Student: What surface does this nanobody cover on its target, a bacterial transcriptional regulator of the XRE family?

The target sequence is: MDTRARIAWNLRQLRSTLGVTQENLAVDANIDRTVVSDLERGRHNASIDLLDRLATALAVDIAVLFAEPDPTDPRPTPLRPGRKATK

The starting nanobody is: ELQLVESGGGLVQAGGSLTVSCAASGDTDRILAMGWSRQAPGKERELVAEIRRISPPTYADTVKGRFTISRDNAKNTLYLQMNSLKPEDTAMYYCAARLIGYRAGNLHWGQGTQVTVSG

The two are predicted to dock like this:
């Protein structure tokens, strides 16, 4: 699994665990939602500063974004927009 | 909305211990992180400790090894156990929460509880 695929997987897992939608993360990290979507598809070349903003927005150490995926974790189901963000 | 109410402050002798508490109510499901900051007279407010849902807690260097942050999820209550207190720890201690969907750096604050450490 390359680095972009690893970050994409870890972002999806973190958002699912924390109940954070793509829209929530985009607002919290002050980026376009399409950047979040592209990151989670492995299609975005994230700068170091972008990764710092994402880690800060999710309240995790940046190392968590690079963590080796646990092979026993199922791939997370995407959160539905609006339902999870209406808090 | 989210409400944060601090309690447990008071007067304590240097070398003593004290626990302050922060009860969270209302929109608690959106809390991403909680923490304690303090402000001494004439000084800027400084972050003391933060507890996060996934990564380990963080502490200011000035309190590391002496203070412990913890959270009781059943009671929605945040604690700060303060040991080996020094006169320099005298401050108003504020509970803060970071909410999902709030731009990073925007915190929800309580009213504070006074901690006074006498020599």
């Amino acid at each position: 699994m390359d680095t972009r695929a690893r970050i994409a997987w870890n972002l999806r897992q973190l958002r699912s665990t924390l109940g954070v939608t793509q829209e929530n993360l985009a607002v919290d990290a002050n980026i376009d939602r399409t950047v979040v979507s592209d990151l989670e598809r492995g299609r975005h070349n994230a700068s170091i500063d972008l990764l710092d903003r994402l880690a800060t927005a999710l309240a995790v150490d940046i190392a968590v974004l690079f963590a080796e995926p646990d092979p026993t974790d199922p791939r997370p189901t995407p959160l539905r927009p609006g339902r999870k963000a209406t808090k | 909305e989210l409400q944060l109410v601090e309690s447990g402050g008071g007067l304590v002798q240097a070398g003593g211990s004290l626990t302050v508490s922060c009860a969270a109510s209302g929109d608690t499901d959106r809390i991403l992180a909680m923490g304690w900051s303090r402000q001494a007279p004439g000084k800027e407010r400084e972050l003391v400790a933060e507890i996060r849902r996934i990564s380990p807690p963080t502490y200011a260097d000035t309190v590391k090894g002496r203070f412990t942050i913890s959270r009781d999820n059943a009671k929605n209550t945040l604690y700060l156990q303060m040991n080996s207190l020094k006169p320099e720890d005298t401050a108003m201690y504020y509970c803060a929460a970071r909410l999902i969907g709030y731009r990073a750096g925007n915190l929800h604050w309580g009213q504070g509880t006074q901690v006074t450490v006498s020599g």

Tutor: It covers helices and adjoining loops, where the target's Leu18, Val20, Leu58, Ala59 and Val60 offer nonpolar surface and its Asp28 and Asp61 add negative charge. Numbering runs sequentially along each chain, without an antibody scheme. Every structure and outcome here is a computed prediction, with no laboratory measurement behind it.

Student: What does p.Arg103Gly, in the binder's CDR3, do in the first trial?

Tutor: It ranks far worse, so the start remains the working design. Arg103 rests against the target's Asn30 and hydrogen-bonds to it, while the glycine variant cannot be placed reliably. Losing that contact or loosening the loop may be costly in this sequence.

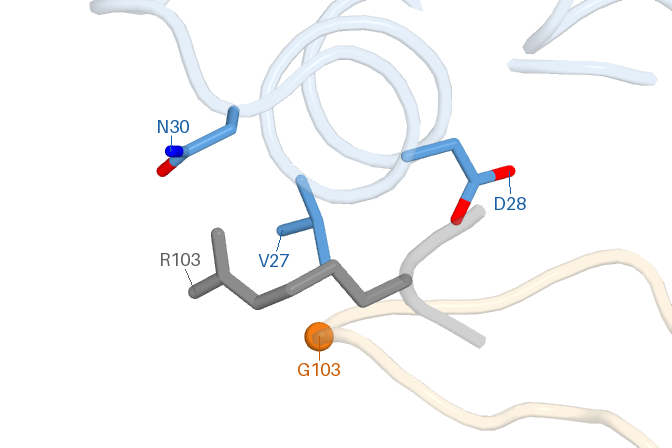
The p.Arg103Gly variant is overlaid on the earlier pose, with the old side chain gray, the new residue orange and target Val27, Asp28 and Asn30 blue. The close-ups each come from a single predicted structure, whose polar contacts are dashed; the text counts only contacts that most of the models share.

Student: What about p.Thr58Ile in CDR2?

Tutor: It is predicted to stabilize the complex and joins the working design. Neither side chain steadily touches the target. Elsewhere, binder Ser55 settles against target Asp61, and binder Arg98 loses its hydrogen bond to the backbone of target Thr56. These shifts don't clearly explain the gain.

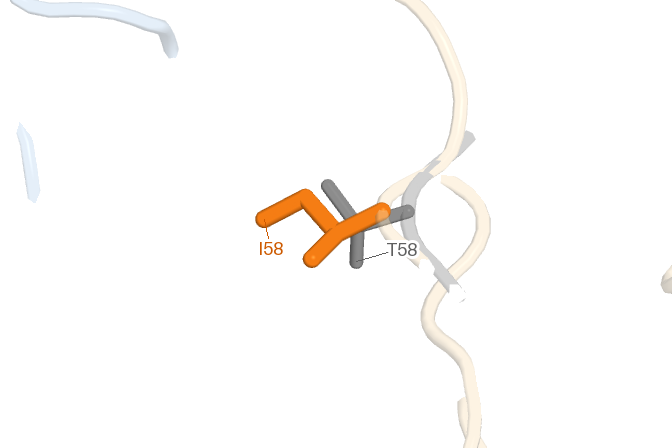
The p.Thr58Ile site has no target residue near enough to draw.

Student: How does p.Arg52His fare together with p.Ile100Asn?

Tutor: The pair is expected to reduce affinity sharply. Binder Arg52 lies against target Ala59 and forms a salt bridge with Asp61, while binder Ile100 covers target Val20 and Asn24. The variant has no dependable pose. Histidine is shorter and mostly neutral, and asparagine is polar, so either could be responsible.

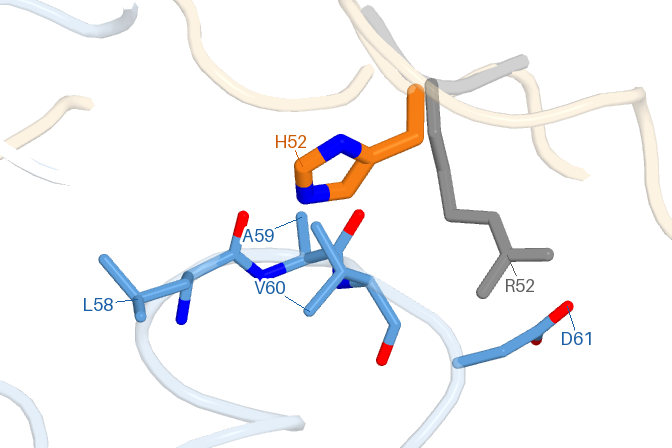
Overlaid on the earlier pose, p.Arg52His appears beside target Ala59 and Asp61.

Student: And p.Ala104Ile in CDR3?

Tutor: It ranks about the same, so alanine stays. Isoleucine keeps the backbone-to-backbone hydrogen bond with target Asp28 and adds contact with the target's Asp28, Thr56 and Ala57, while binder Arg98 regains its bond. Extra contact need not improve a design.

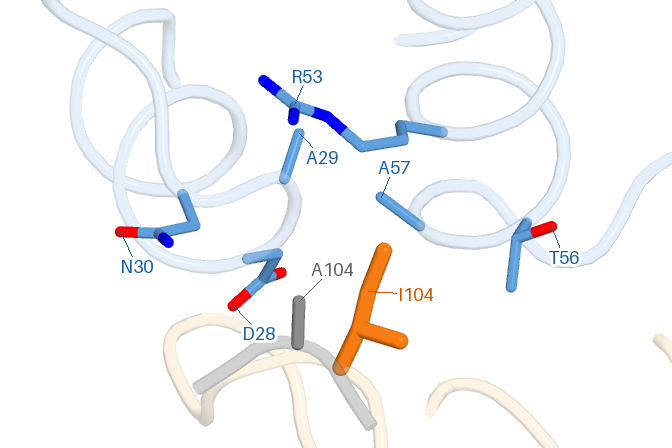
Here p.Ala104Ile is shown with target Asp28, Thr56 and Ala57.

Student: What comes of p.Arg98Trp with p.Gly101Gln in that loop?

Tutor: They are predicted to destabilize the complex severely. Binder Arg98 only grazes target Thr56 and Ala59, and the backbone of binder Gly101 hydrogen-bonds to target Asp28. No trustworthy arrangement emerges afterward. Tryptophan may be too bulky, or the loop may need glycine's flexibility; this trial can't separate them.

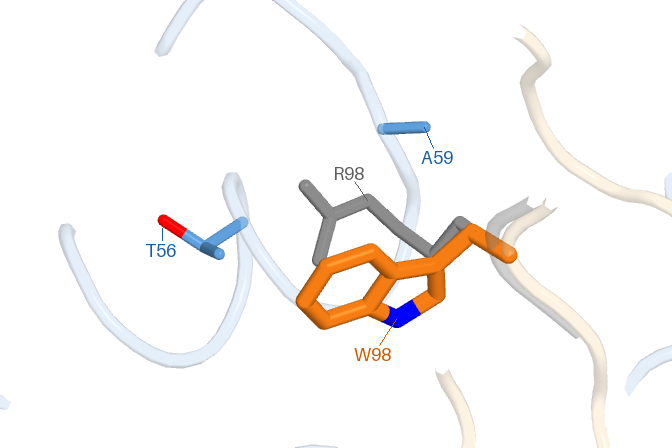
The p.Arg98Trp substitution is superimposed on the earlier pose near target Thr56 and Ala59.

Student: What happens with p.Leu32Glu in CDR1?

Tutor: It ranks far worse. Leucine nestles against the target's Leu18, Leu58 and Ala59, whereas the glutamate variant finds no convincing position. Burying a charge in that nonpolar patch is probably expensive.

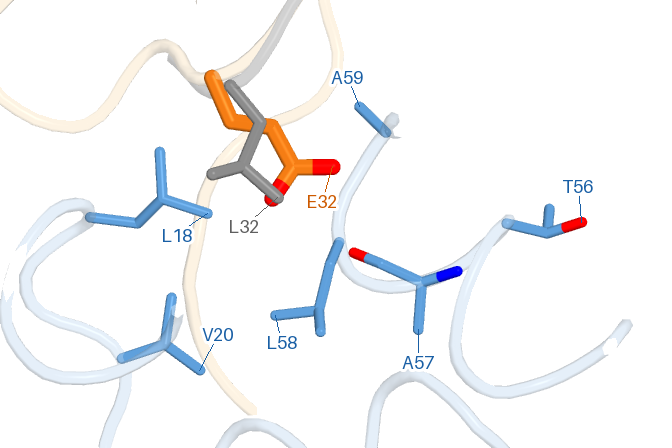
Laid onto the earlier pose, p.Leu32Glu appears with target Leu18, Leu58 and Ala59.

Student: How does p.Arg98Lys compare?

Tutor: Predicted affinity is essentially unchanged, and arginine stays. Lysine hydrogen-bonds to the backbone of target Thr56, which arginine only brushes here. One long, positive side chain seems able to stand in for the other.

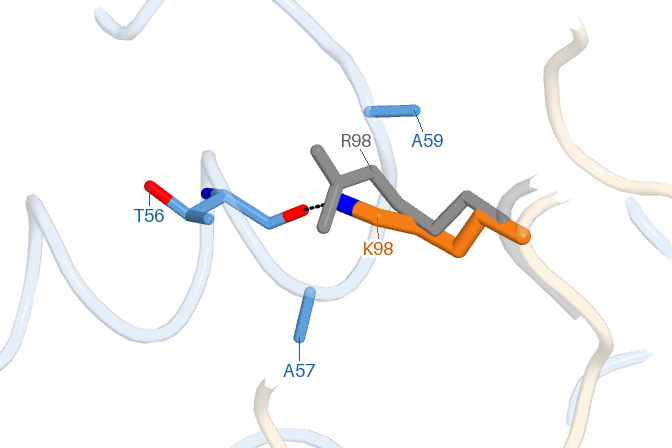
Target Thr56, Ala57 and Ala59 are drawn around p.Arg98Lys.

Student: And p.Asn106Tyr, also in CDR3?

Tutor: This substitution is expected to enhance affinity and is carried forward. Neither residue makes lasting contact with the target, so the contacts offer no explanation. An effect on the loop's own shape is possible.

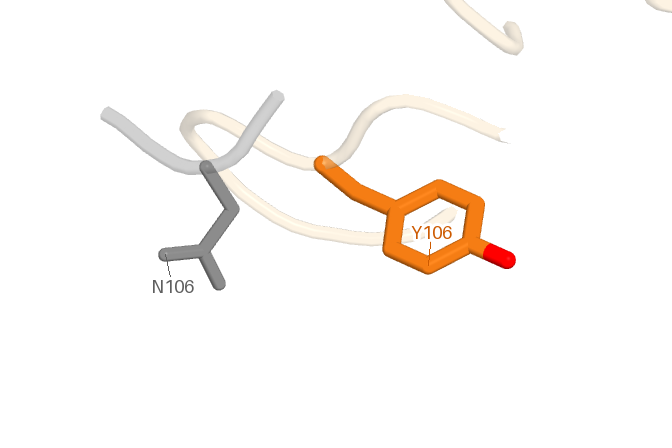
The p.Asn106Tyr site is shown without target residues, as none is close enough.

Student: What does the trial of p.Leu32Phe with p.Arg98Ser show?

Tutor: It ranks far below the working design. Beforehand, binder Leu32 sits in its nonpolar patch and binder Arg98 again bonds to the backbone of target Thr56; afterward, the binder's placement is uncertain. Phenylalanine may crowd the patch, serine may be too short, or both.

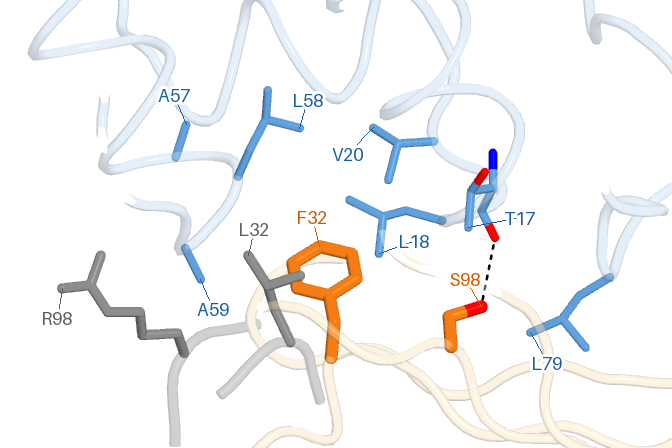
Both p.Leu32Phe and p.Arg98Ser appear with target Leu18, Ala57, Leu58 and Ala59.

Student: What about p.Ala33Val in CDR1 combined with p.Arg103Gly?

Tutor: Together they are predicted to stabilize the complex, and both enter the working design. Valine, like alanine, only skims target Ala59. Binder Arg103 by now just grazes target Val27 and Asp28, whereas glycine's backbone hydrogen-bonds to that aspartate. Binder Ala104 gains a backbone bond to it too, and binder Arg98 leans on target Ala57 and bonds to its backbone.

The contrast with the first trial suggests that glycine's effect depends on the surrounding sequence, though this pair alone can't assign credit.

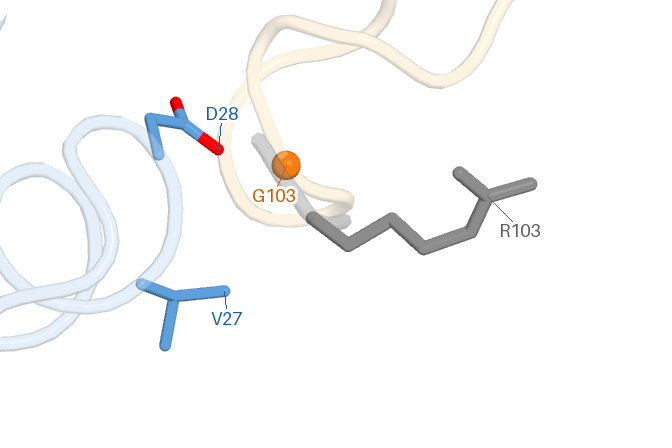
The p.Arg103Gly substitution is seen beside target Val27 and Asp28.

Student: How do p.Tyr102Gln and p.Gly103Ile do together?

Tutor: They rank worse. Glutamine keeps tyrosine's backbone hydrogen bond to target Asp28, but isoleucine loses glycine's and scarcely reaches target Val27. That points toward position 103 without isolating it.

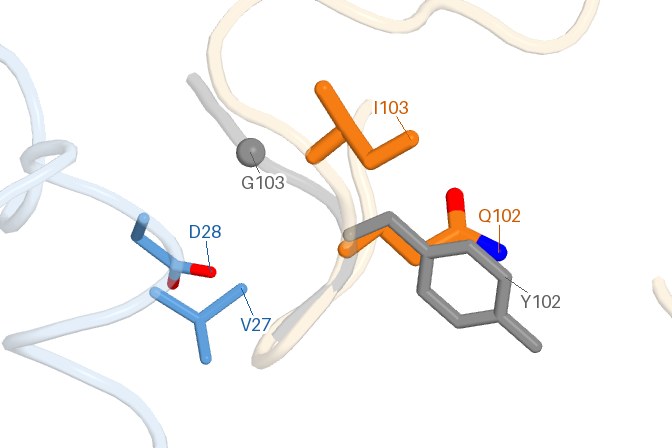
Target Val27 and Asp28 accompany p.Tyr102Gln and p.Gly103Ile.

Student: What is the effect of p.Ile54Val in CDR2?

Tutor: The ranking hardly moves, so isoleucine stays. It contacts the target's Leu18 and Val60, and valine touches both plus Leu14. Either branched, nonpolar side chain appears to suit this spot.

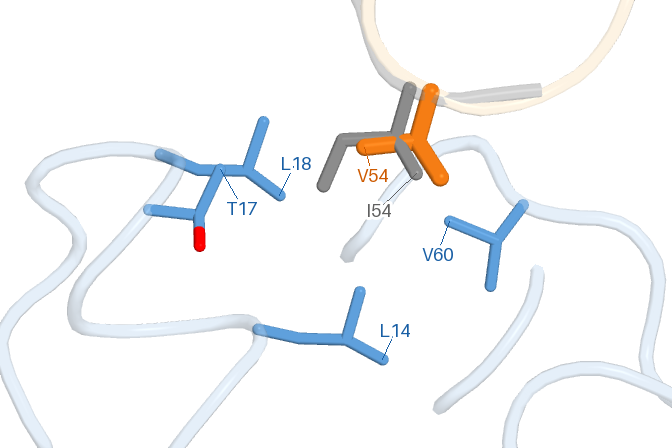
Here p.Ile54Val is drawn with target Leu14, Leu18 and Val60.

Student: And p.Tyr102Arg?

Tutor: Expected affinity stays about level, and tyrosine is retained. Both residues bond to target Asp28 through their backbone, which probably explains why such different side chains fare alike.

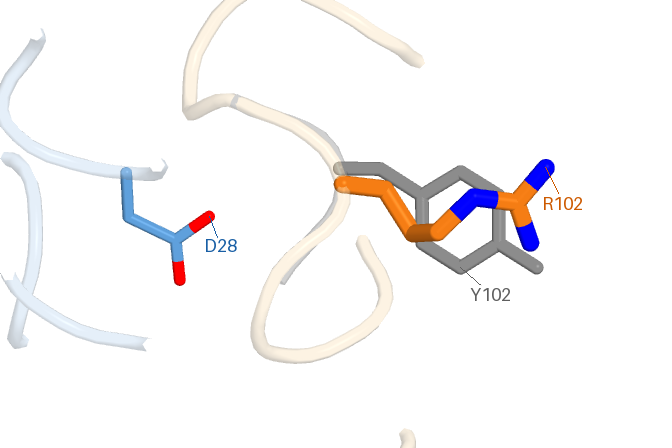
The p.Tyr102Arg substitution is pictured with target Asp28.

Student: What happens when p.Arg52Lys accompanies p.Gly101Pro?

Tutor: The pair is predicted to destabilize the complex greatly. Binder Arg52's salt bridge to target Asp61 and binder Gly101's bond to target Asp28 give way to an unresolved arrangement. Lysine keeps the charge but has less reach, while proline restricts the backbone and lacks an amide hydrogen to donate. Either could account for the loss.

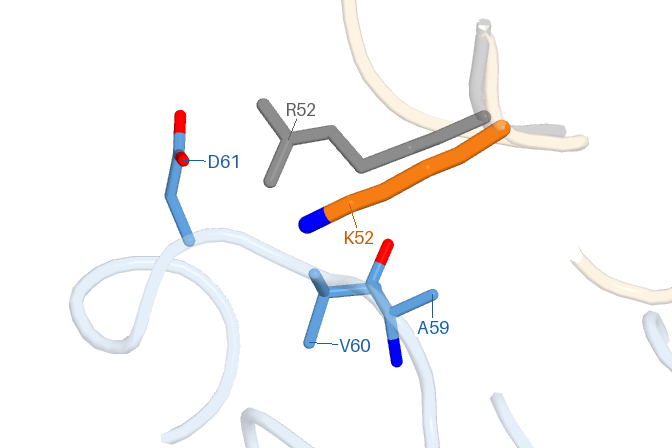
Superimposed on the earlier pose, p.Arg52Lys lies near target Ala59, Val60 and Asp61.

Student: What does p.Gly103Arg do by itself?

Tutor: It is expected to reduce affinity. The backbone bond to target Asp28 is replaced by glancing contact with it and Val27, and binder Arg98 no longer rests on target Ala57. Because binder Val33 is unchanged, this isolates a benefit of glycine in the working design, perhaps through the loop shape it allows.

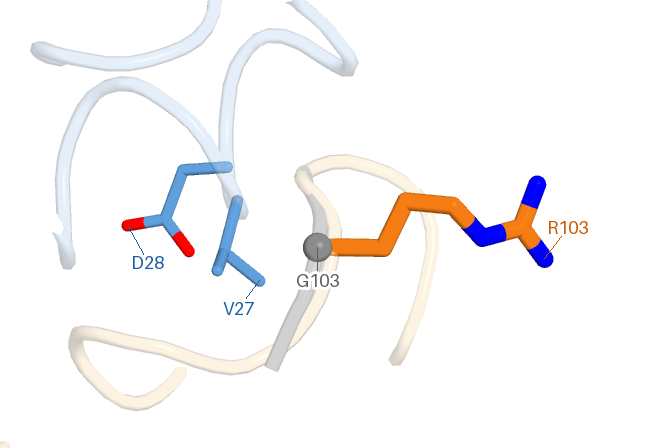
The p.Gly103Arg substitution is shown next to target Val27 and Asp28.

Student: And p.Ile54Leu with p.Ser55Trp in CDR2?

Tutor: That combination ranks worse. Binder residue 54 shifts from the target's Leu18 and Val60 to its Thr17 and Leu18. Serine touches target Val60 and bonds to the backbone of Asp61, while tryptophan lies against target Asp61 and Val64 without that bond. Binder Arg52's salt bridge also disappears, so the pair may displace the loop.

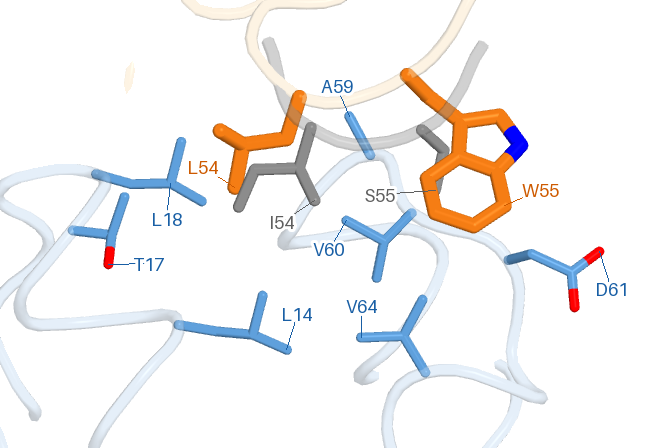
Both p.Ile54Leu and p.Ser55Trp are drawn with target Thr17, Leu18, Val60, Asp61 and Val64.

Student: Which design ranks best overall?

Tutor: The one carrying p.Ala33Val, p.Thr58Ile, p.Arg103Gly and p.Asn106Tyr. It ranks far better than the start, and its interface is predicted with confidence.

Its sequence is: ELQLVESGGGLVQAGGSLTVSCAASGDTDRILVMGWSRQAPGKERELVAEIRRISPPIYADTVKGRFTISRDNAKNTLYLQMNSLKPEDTAMYYCAARLIGYGAGYLHWGQGTQVTVSG

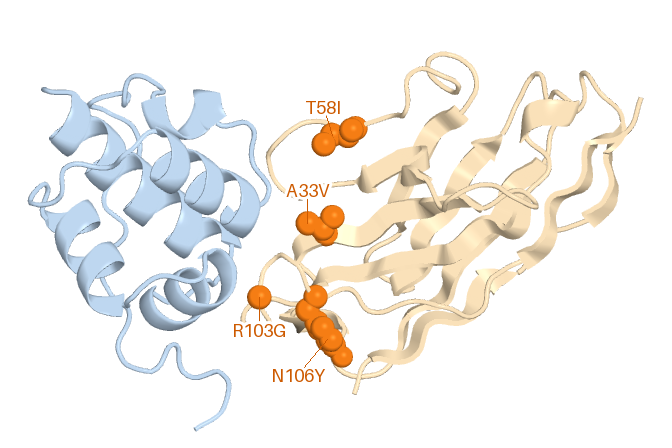
The whole complex shows the target in pale blue and the binder in pale orange, with side chains that differ from the start as orange spheres.

Student: So what does this target want from a binder?

Tutor: The predictions favor moderately sized aliphatic side chains on its nonpolar surface: leucine at binder position 32, isoleucine or valine at 54, and probably isoleucine at 100. Around target Asp61 they favor binder Arg52 for the salt bridge and a small Ser55 for the backbone bond, although these two, like Ile100, are changed only in pairs. The target's backbone also takes hydrogen bonds from binder Arg53, which is never varied, and from arginine or lysine at 98.

Target Asp28 is held by the backbone of binder residues 101 to 104. Side chains can vary at 102 and 104, while glycine seems preferable at 101 and is favored at 103 once the other retained substitutions are present. Binder Ile58 and Tyr106 help without steady target contact. The predictions argue against a negative charge at 32 and, less certainly, against aromatic bulk at 32, 55 or 98 and proline at 101.